Substitutions in a minibinder for a MarR family regulator

The target is a MarR family transcriptional regulator from Lactobacillus.

Target sequence: MDLGLKIKKINDLMYKFGNQELKKIDLTFSQFHALVYLEHCENGEATLKQLEAHFKVAQATMAGIISRLECKGYVKGRLAKNDKRVKVAALTPEGKTFCEKAKVGLHRFHHRLEGLYTPEELNQFNDYLDRLYQELLEDQDSAGKNEDE

Starting binder: PSVLELLDRIADAESPEELEEVLEDVLENEDAIPLYMFVQYKYRGLDKMKGPTGRSVQEINDEIEEAEKTDPERLEELWDELDEAENYVMSQ

A model of the two together, with the target as the first chain:
Amino acid sequence: MDLGLKIKKINDLMYKFGNQELKKIDLTFSQFHALVYLEHCENGEATLKQLEAHFKVAQATMAGIISRLECKGYVKGRLAKNDKRVKVAALTPEGKTFCEKAKVGLHRFHHRLEGLYTPEELNQFNDYLDRLYQELLEDQDSAGKNEDE
Amino acid sequence: PSVLELLDRIADAESPEELEEVLEDVLENEDAIPLYMFVQYKYRGLDKMKGPTGRSVQEINDEIEEAEKTDPERLEELWDELDEAENYVMSQ
């Protein structure tokens, strides 16, 4: 099998496996992104205003994302103790567990690929890939043009 | 860079060059390797793809913003459409 064809097939397969792992997550990108944001917040909480500002989306869009996460049990809404006009979204224990499982699942895939090789074999393989990458990158920098486009 | 920072950069990227920079950081960060698929999704331009209803994620989000002001009863239906569109394009 040609070298270029091997690289293309491997990339296509890695993308397919990644999409299969994302299906197990059963969240949209926007929902997953919001959940990770809450995980990084103090006490796993943020106001809707903080979420709107961070994600740069309309209030109704953010409300929809939070509503879907609440339906799945990963987030719980409440009113702030010191101001009942302030809505807060908080990560639930189930939401924390979900983030941990998502990280473990993808860690396991990464670890499996590295397990195919000894450390010395990985270093050599990376060196081969780096040489190929640098050669192709230099061709792209030549004259700054791609005549096929 | 943190997982959150990388997710933010993926969401905000507007060019292939920006995505290549994010990809490099994702691949060098063991905790961020799961994000490879989101970088590839954006790199292939799938975020602009029409969903099953004939509208892209961006088009649906624009209507959500308008409906909040003019027709808030439609928000639940629009949120369902948004979820469907995002799930469709992520599976491509």
């Amino acid at each position: 099998m040609d070298l270029g064809l091997k690289i293309k097939k491997i990339n296509d397969l890695m993308y397919k496996f990644g999409n299969q792992e994302l299906k197990k997550i059963d969240l949209t990108f926007s929902q997953f992104h919001a959940l990770v944001y809450l995980e990084h917040c103090e006490n796993g909480e943020a106001t809707l205003k903080q979420l709107e500002a961070h994600f740069k989306v309309a209030q109704a869009t953010m409300a929809g994302i939070i509503s879907r996460l609440e339906c799945k049990g990963y987030v719980k809404g409440r009113l702030a103790k010191n101001d009942k006009r302030v809505k807060v979204a908080a990560l639930t224990p189930e939401g924390k567990t979900f983030c941990e499982k998502a990280k473990v699942g993808l860690h396991r895939f990464h670890h499996r690929l590295e397990g195919l090789y000894t450390p010395e074999e990985l270093n050599q393989f990376n060196d081969y890939l780096d040489r190929l990458y640098q050669e192709l990158l230099e061709d792209q920098d030549s004259a700054g043009k791609n005549e096929d486009e | 860079p943190s997982v959150l920072e990388l997710l933010d950069r993926i969401a905000d990227a507007e060019s292939p060059e920006e995505l290549e920079e994010v990809l490099e950081d994702v691949l060098e960060n063991e905790d961020a390797i799961p994000l490879y698929m989101f970088v590839q999704y954006k790199y292939r331009g799938l975020d602009k793809m029409k969903g099953p209803t004939g509208r892209s994620v961006q088009e649906i989000n624009d209507e959500i913003e308008e409906a909040e002001k003019t027709d808030p009863e439609r928000l639940e239906e629009l949120w369902d459409e948004l979820d469907e569109a995002e799930n469709y394009v992520m599976s491509q």

All structures and binding outcomes here are computed predictions, and none has been measured in an assay.

The binder's I33, in helix 3, rests against target H110. Which binds more strongly, I33T or the starting design? Neither; the predictions look equivalent. Threonine keeps the H110 contact, so this spot may not need a fully nonpolar side chain. The starting design remains the current lead.

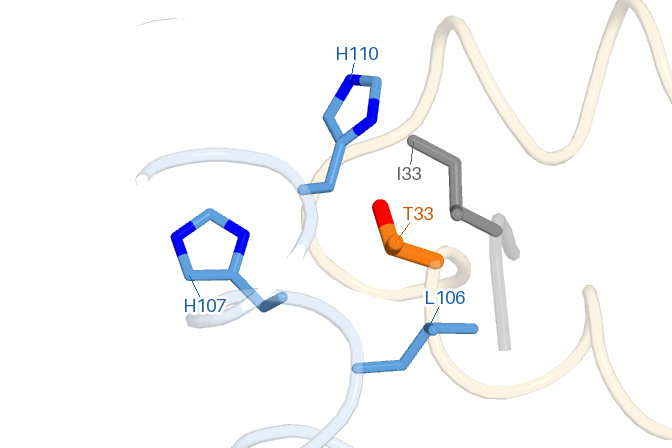
I33T near target L106, H107 and H110, with the old side chain gray, the new one orange and target residues blue. Throughout, dashed lines are the polar contacts of just the one model drawn; the text goes by what most predictions agree on, which may be fewer bonds.

In helix 1, binder L4 lies against target Y37 and H40. Is binding lower or higher after L4N? It is predicted to be much higher. Asparagine keeps both neighbors and adds a hydrogen bond to the H40 backbone. Nearby, binder V3 meets H40, and binder L7 trades target F29, H33 and V36 for Y37. The amide probably anchors the helix in a way leucine cannot. This variant becomes the current lead.

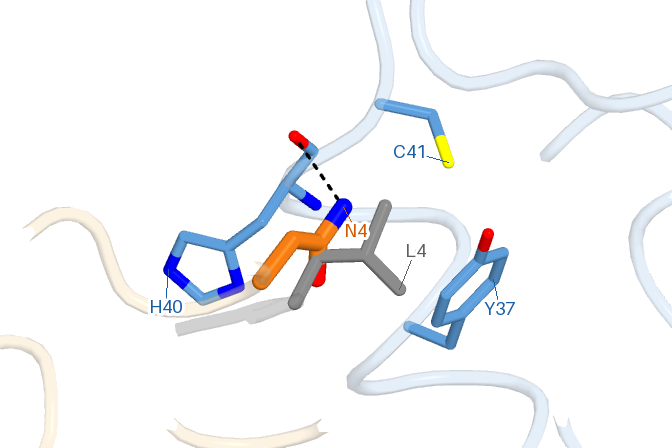
L4N near target Y37, H40 and C41, with the old binder superimposed on the new pose.

Binder E86, in helix 5, hydrogen bonds to target T28 and S30 and to the backbone of F29 and S30. Is E86V likely to gain or lose affinity? A large loss is predicted. Valine makes no lasting contact with the target, presumably because it is short and cannot accept the hydrogen bonds that suit a carboxylate at the start of a target helix. E86 stays.

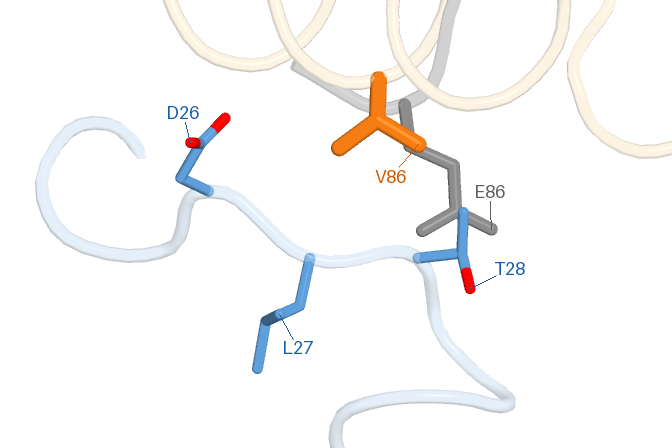
E86V near target D26, L27 and T28, with the old binder superimposed on the new pose.

Binder A11 only grazes target H54 and K56, while binder E65, in helix 4, touches A58. Would A11V/E65R make a stronger or weaker binder? Stronger, by prediction. Valine settles against H54 and K56, arginine keeps the A58 contact, and binder L7 regains H33. Better filling at position 11 is a plausible reason, but neither substitution is tested alone. Both join the current lead.

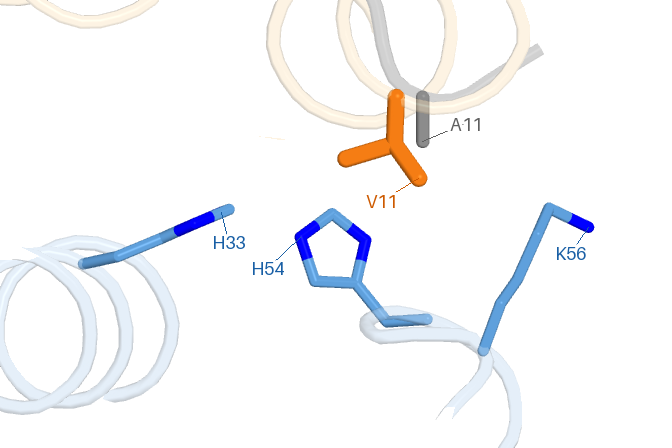
A11V near target H33, H54 and K56.

In helix 3, binder M37 sits among target L22, F29, F32 and L106. Will M37R let the binder engage more strongly? No, the model has it binding less strongly. Arginine keeps L22 but turns toward G18 and Y15, hydrogen bonding to the Y15 backbone. That bond apparently cannot pay for leaving most of a hydrophobic patch ill suited to a charge. The substitution is dropped.

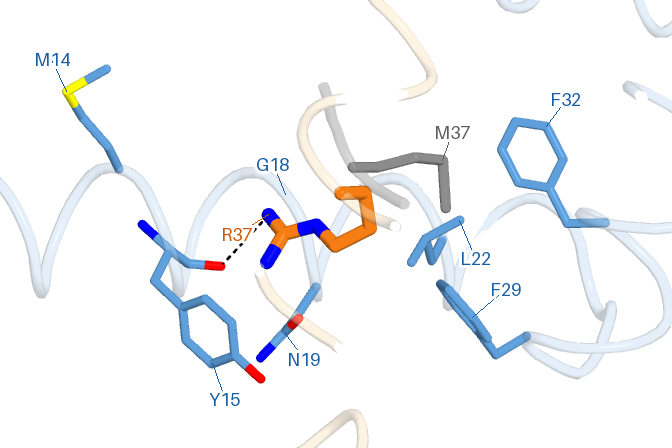
M37R near target Y15, G18, L22, F29 and F32.

Binder D12 forms a salt bridge with target K56, and binder L82 just brushes T61. Would you expect D12L/L82Y to help? No, predicted engagement seems unaffected. The salt bridge disappears while tyrosine leans on T61. A loss and a gain may cancel, or both may be minor. Neither substitution is kept.

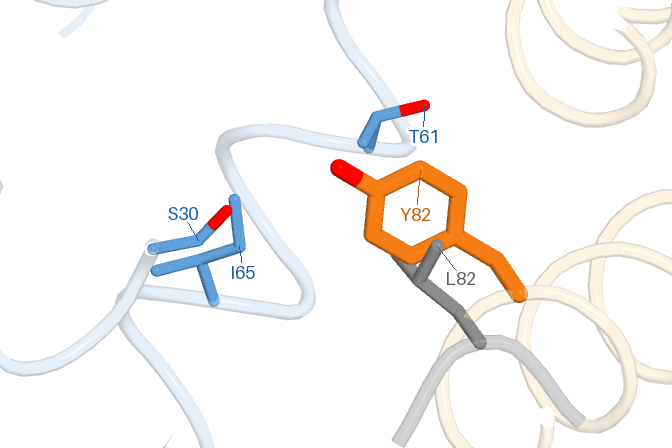
L82Y near target S30, T61 and I65.

Binder E20, in helix 2, has only a glancing contact with target Y133. How does E20D rank against the current lead? The two are predicted to bind alike. The shorter acid has no persistent target contact, and there was probably little to lose. E20 stays.

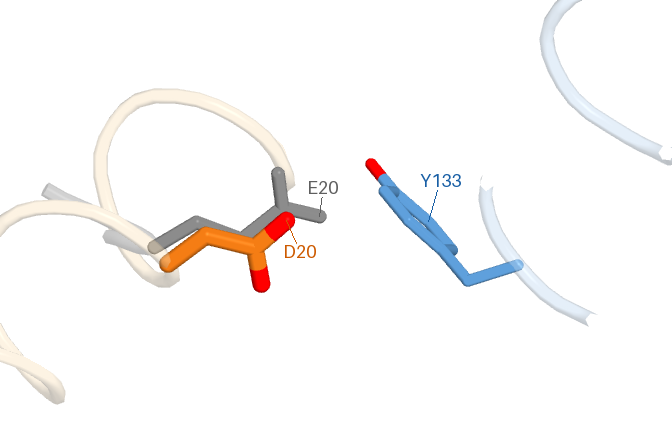
E20D near target Y133.

Binder E30, in helix 3, hydrogen bonds to target H111. Does E30D lower or raise binding? Neither; computed binding is essentially the same. Aspartate only skims H107 and H111, which suggests that the lost bond contributes little. The current lead is unchanged.

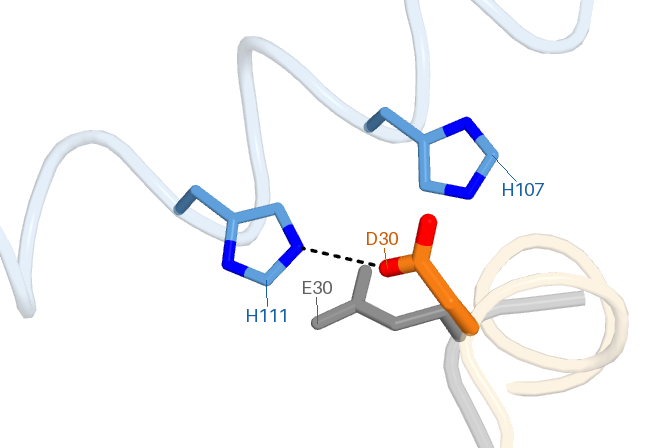
E30D near target H107 and H111.

In helix 4, binder N61 touches target V57 and hydrogen bonds to T61. Should N61V gain or lose affinity? It is predicted to lose a great deal. The model cannot place this variant reliably, so its contacts are unknown. Valine cannot make the bond to T61, which may be part of the reason. N61 is retained.

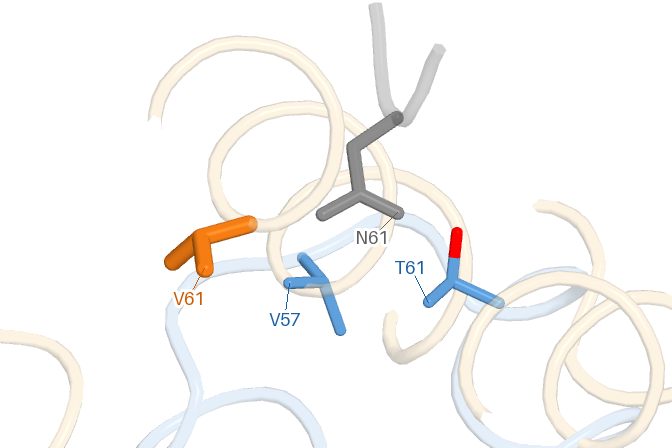
N61V near target V57 and T61, with the variant superimposed on the earlier design's pose.

Binder V3 rests on target H40. Would you call V3L stronger or weaker? Neither; it is comparable in the prediction. Leucine touches the same histidine, and its extra bulk seems to add nothing. V3 stays.

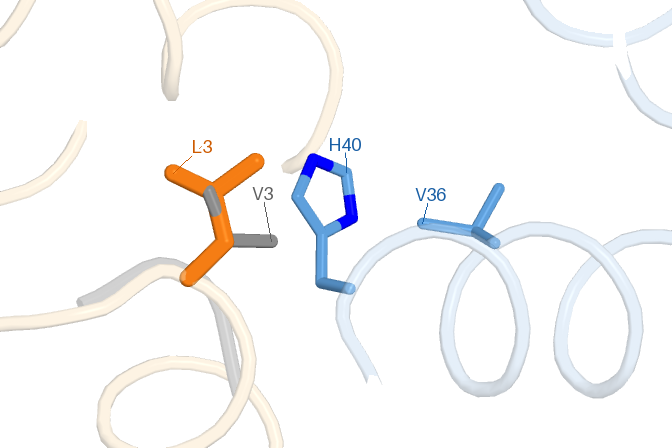
V3L near target V36 and H40.

Binder F38, in helix 3, nestles against target F29, F32, H33 and V36. Will F38Y strengthen engagement? No, it is expected to bind about as strongly. Tyrosine keeps F29 and H33 but exchanges F32 and V36 for F55, while binder L7 shifts toward H54 and F55. The site appears to accommodate either ring. The current lead keeps F38.

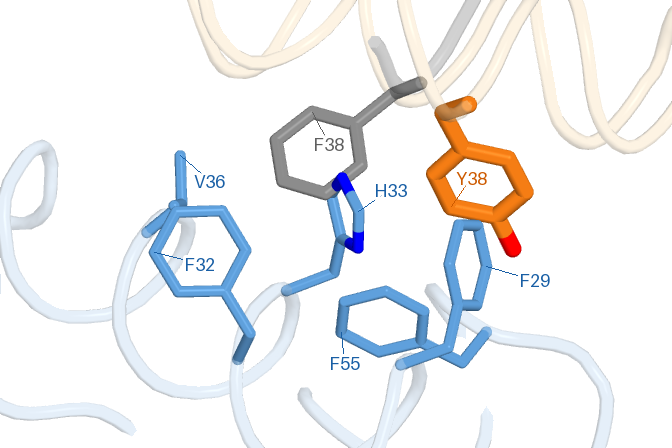
F38Y near target F29, F32, H33, V36 and F55.

Binder W79, in helix 5, covers target A60 and G64 and hydrogen bonds to the A60 backbone, while binder N61 touches V57 and bonds to T61. Should N61L/W79I help? No, it is predicted to hinder engagement. Leucine touches V57 and T61, and isoleucine reaches only G64. Both hydrogen bonds vanish, and binder I64 and E68 lose their packing against A60. A new bond from binder R65 to the K56 backbone apparently does not compensate. The effects of the two substitutions cannot be separated, and both are dropped.

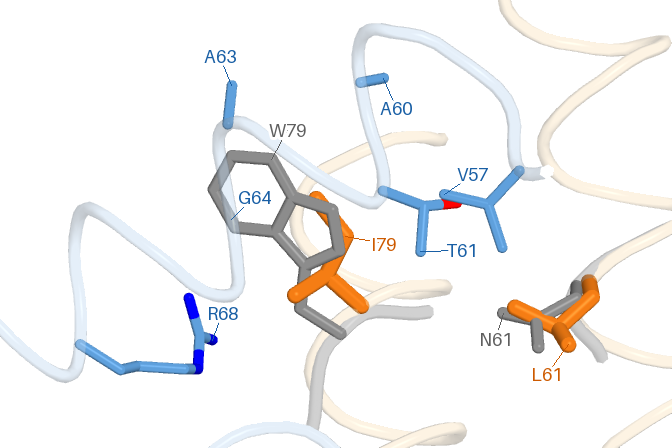
N61L/W79I near target V57, A60, T61, A63 and G64.

Near the end of helix 5, binder M90 contacts target L22 and F29. Which binds more strongly, M90L or the current lead? They look equivalent in the model. Leucine keeps L22, gives up F29 and bonds through its backbone to N19, while binder E86 loses its bond to T28. These shifts may balance out. M90 remains.

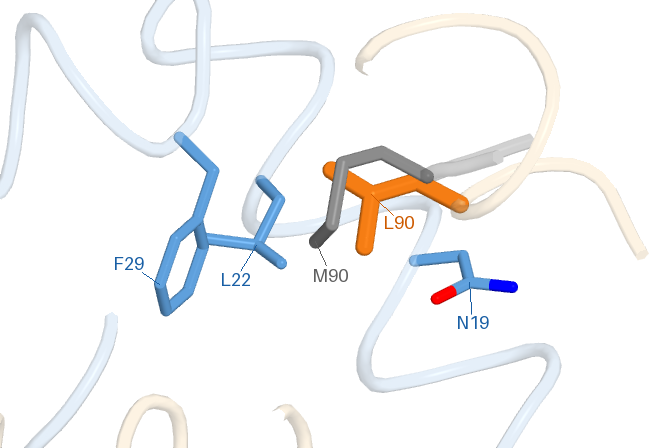
M90L near target N19, L22 and F29.

The next round returns to binder V3, against target H40, and binder N61, against V57 and T61. Is binding lower or higher after V3D/N61T? Predicted binding is lower. Aspartate gains a hydrogen bond to H40, but binder N4 loses one to the Y37 backbone, and threonine scarcely reaches target T61. Either substitution could be responsible, though every variant lacking N61 loses ground, suggesting that its amide has the needed reach and polarity. Neither is carried forward.

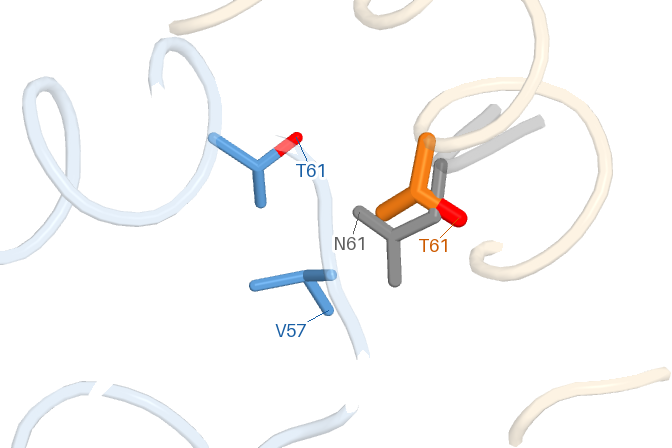
N61T near target V57 and T61.

Binder E86 holds its hydrogen bonds along target T28, F29 and S30. Is E86L likely to gain or lose affinity? The prediction is a large loss, and no trustworthy bound arrangement emerges. Leucine is longer than valine yet also fares badly, pointing to the missing carboxylate more than to size. E86 stays.

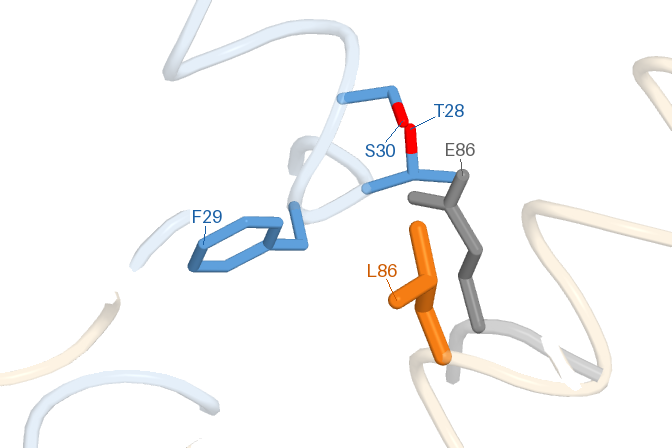
E86L near target T28, F29 and S30, with the variant superimposed on the earlier design's pose.

The binder's terminal Q92 grazes target Y15 and N19. Would Q92M be stronger or weaker? Neither; modelled binding is comparable. Methionine only brushes N19, so this end probably matters little. The current lead stands.

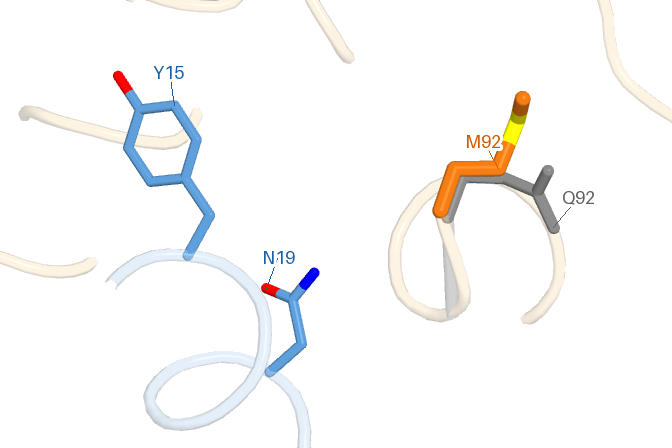
Q92M near target Y15 and N19.

Binder M37 occupies the patch formed by target L22, F29, F32 and L106. Will M37I let the binder engage more strongly? Yes, according to the prediction. Isoleucine keeps L22, F32 and L106 but not F29, and binder Y36 now meets L106. Unlike arginine it suits the nonpolar surroundings, and it may be cheaper to hold in place than flexible methionine, though contacts alone do not settle this. The variant becomes the current lead.

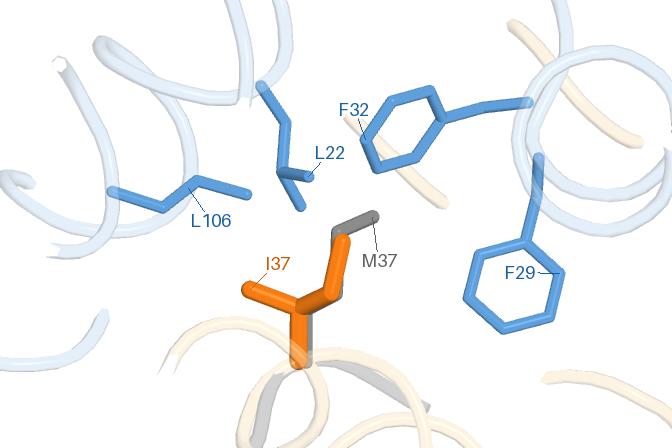
M37I near target L22, F29, F32 and L106.

The best design overall carries L4N/A11V/M37I/E65R. It is predicted to bind far more strongly than the starting design, with a confidently modelled interface.

Final binder: PSVNELLDRIVDAESPEELEEVLEDVLENEDAIPLYIFVQYKYRGLDKMKGPTGRSVQEINDEIREAEKTDPERLEELWDELDEAENYVMSQ

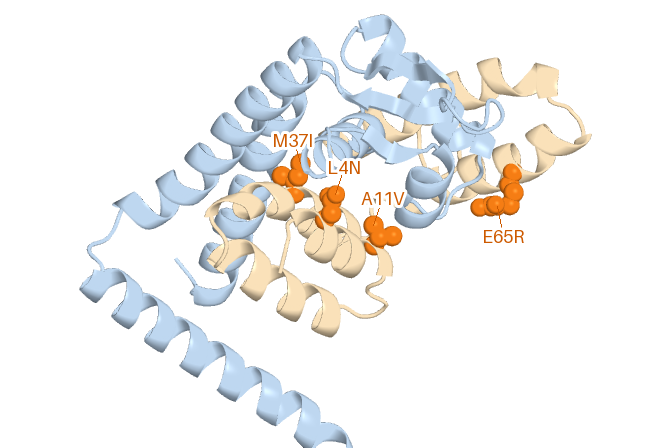
The final complex, with the target pale blue, the binder pale orange and side chains that differ from the start as orange spheres.

For this target, the predictions favor well-placed polar anchors around a hydrophobic center. The anchors are binder E86, with its carboxylate at target T28 to S30, binder N4, bonding to the backbone of Y37 and H40, and binder N61, bonding to T61. In the center, binder position 37 does best with isoleucine against target L22, F32 and L106, and position 38 accepts either phenylalanine or tyrosine. Binder V11 and R65 are favored as a pair, and W79 over target A60 and G64 seems worth keeping, although it is never tested alone.

Binder positions 20, 30, 33, 90 and 92 tolerate the substitutions tried, as does leucine at position 3. The predictions argue against nonpolar side chains at binder positions 61 and 86, and against arginine at 37, even though it brings a new hydrogen bond.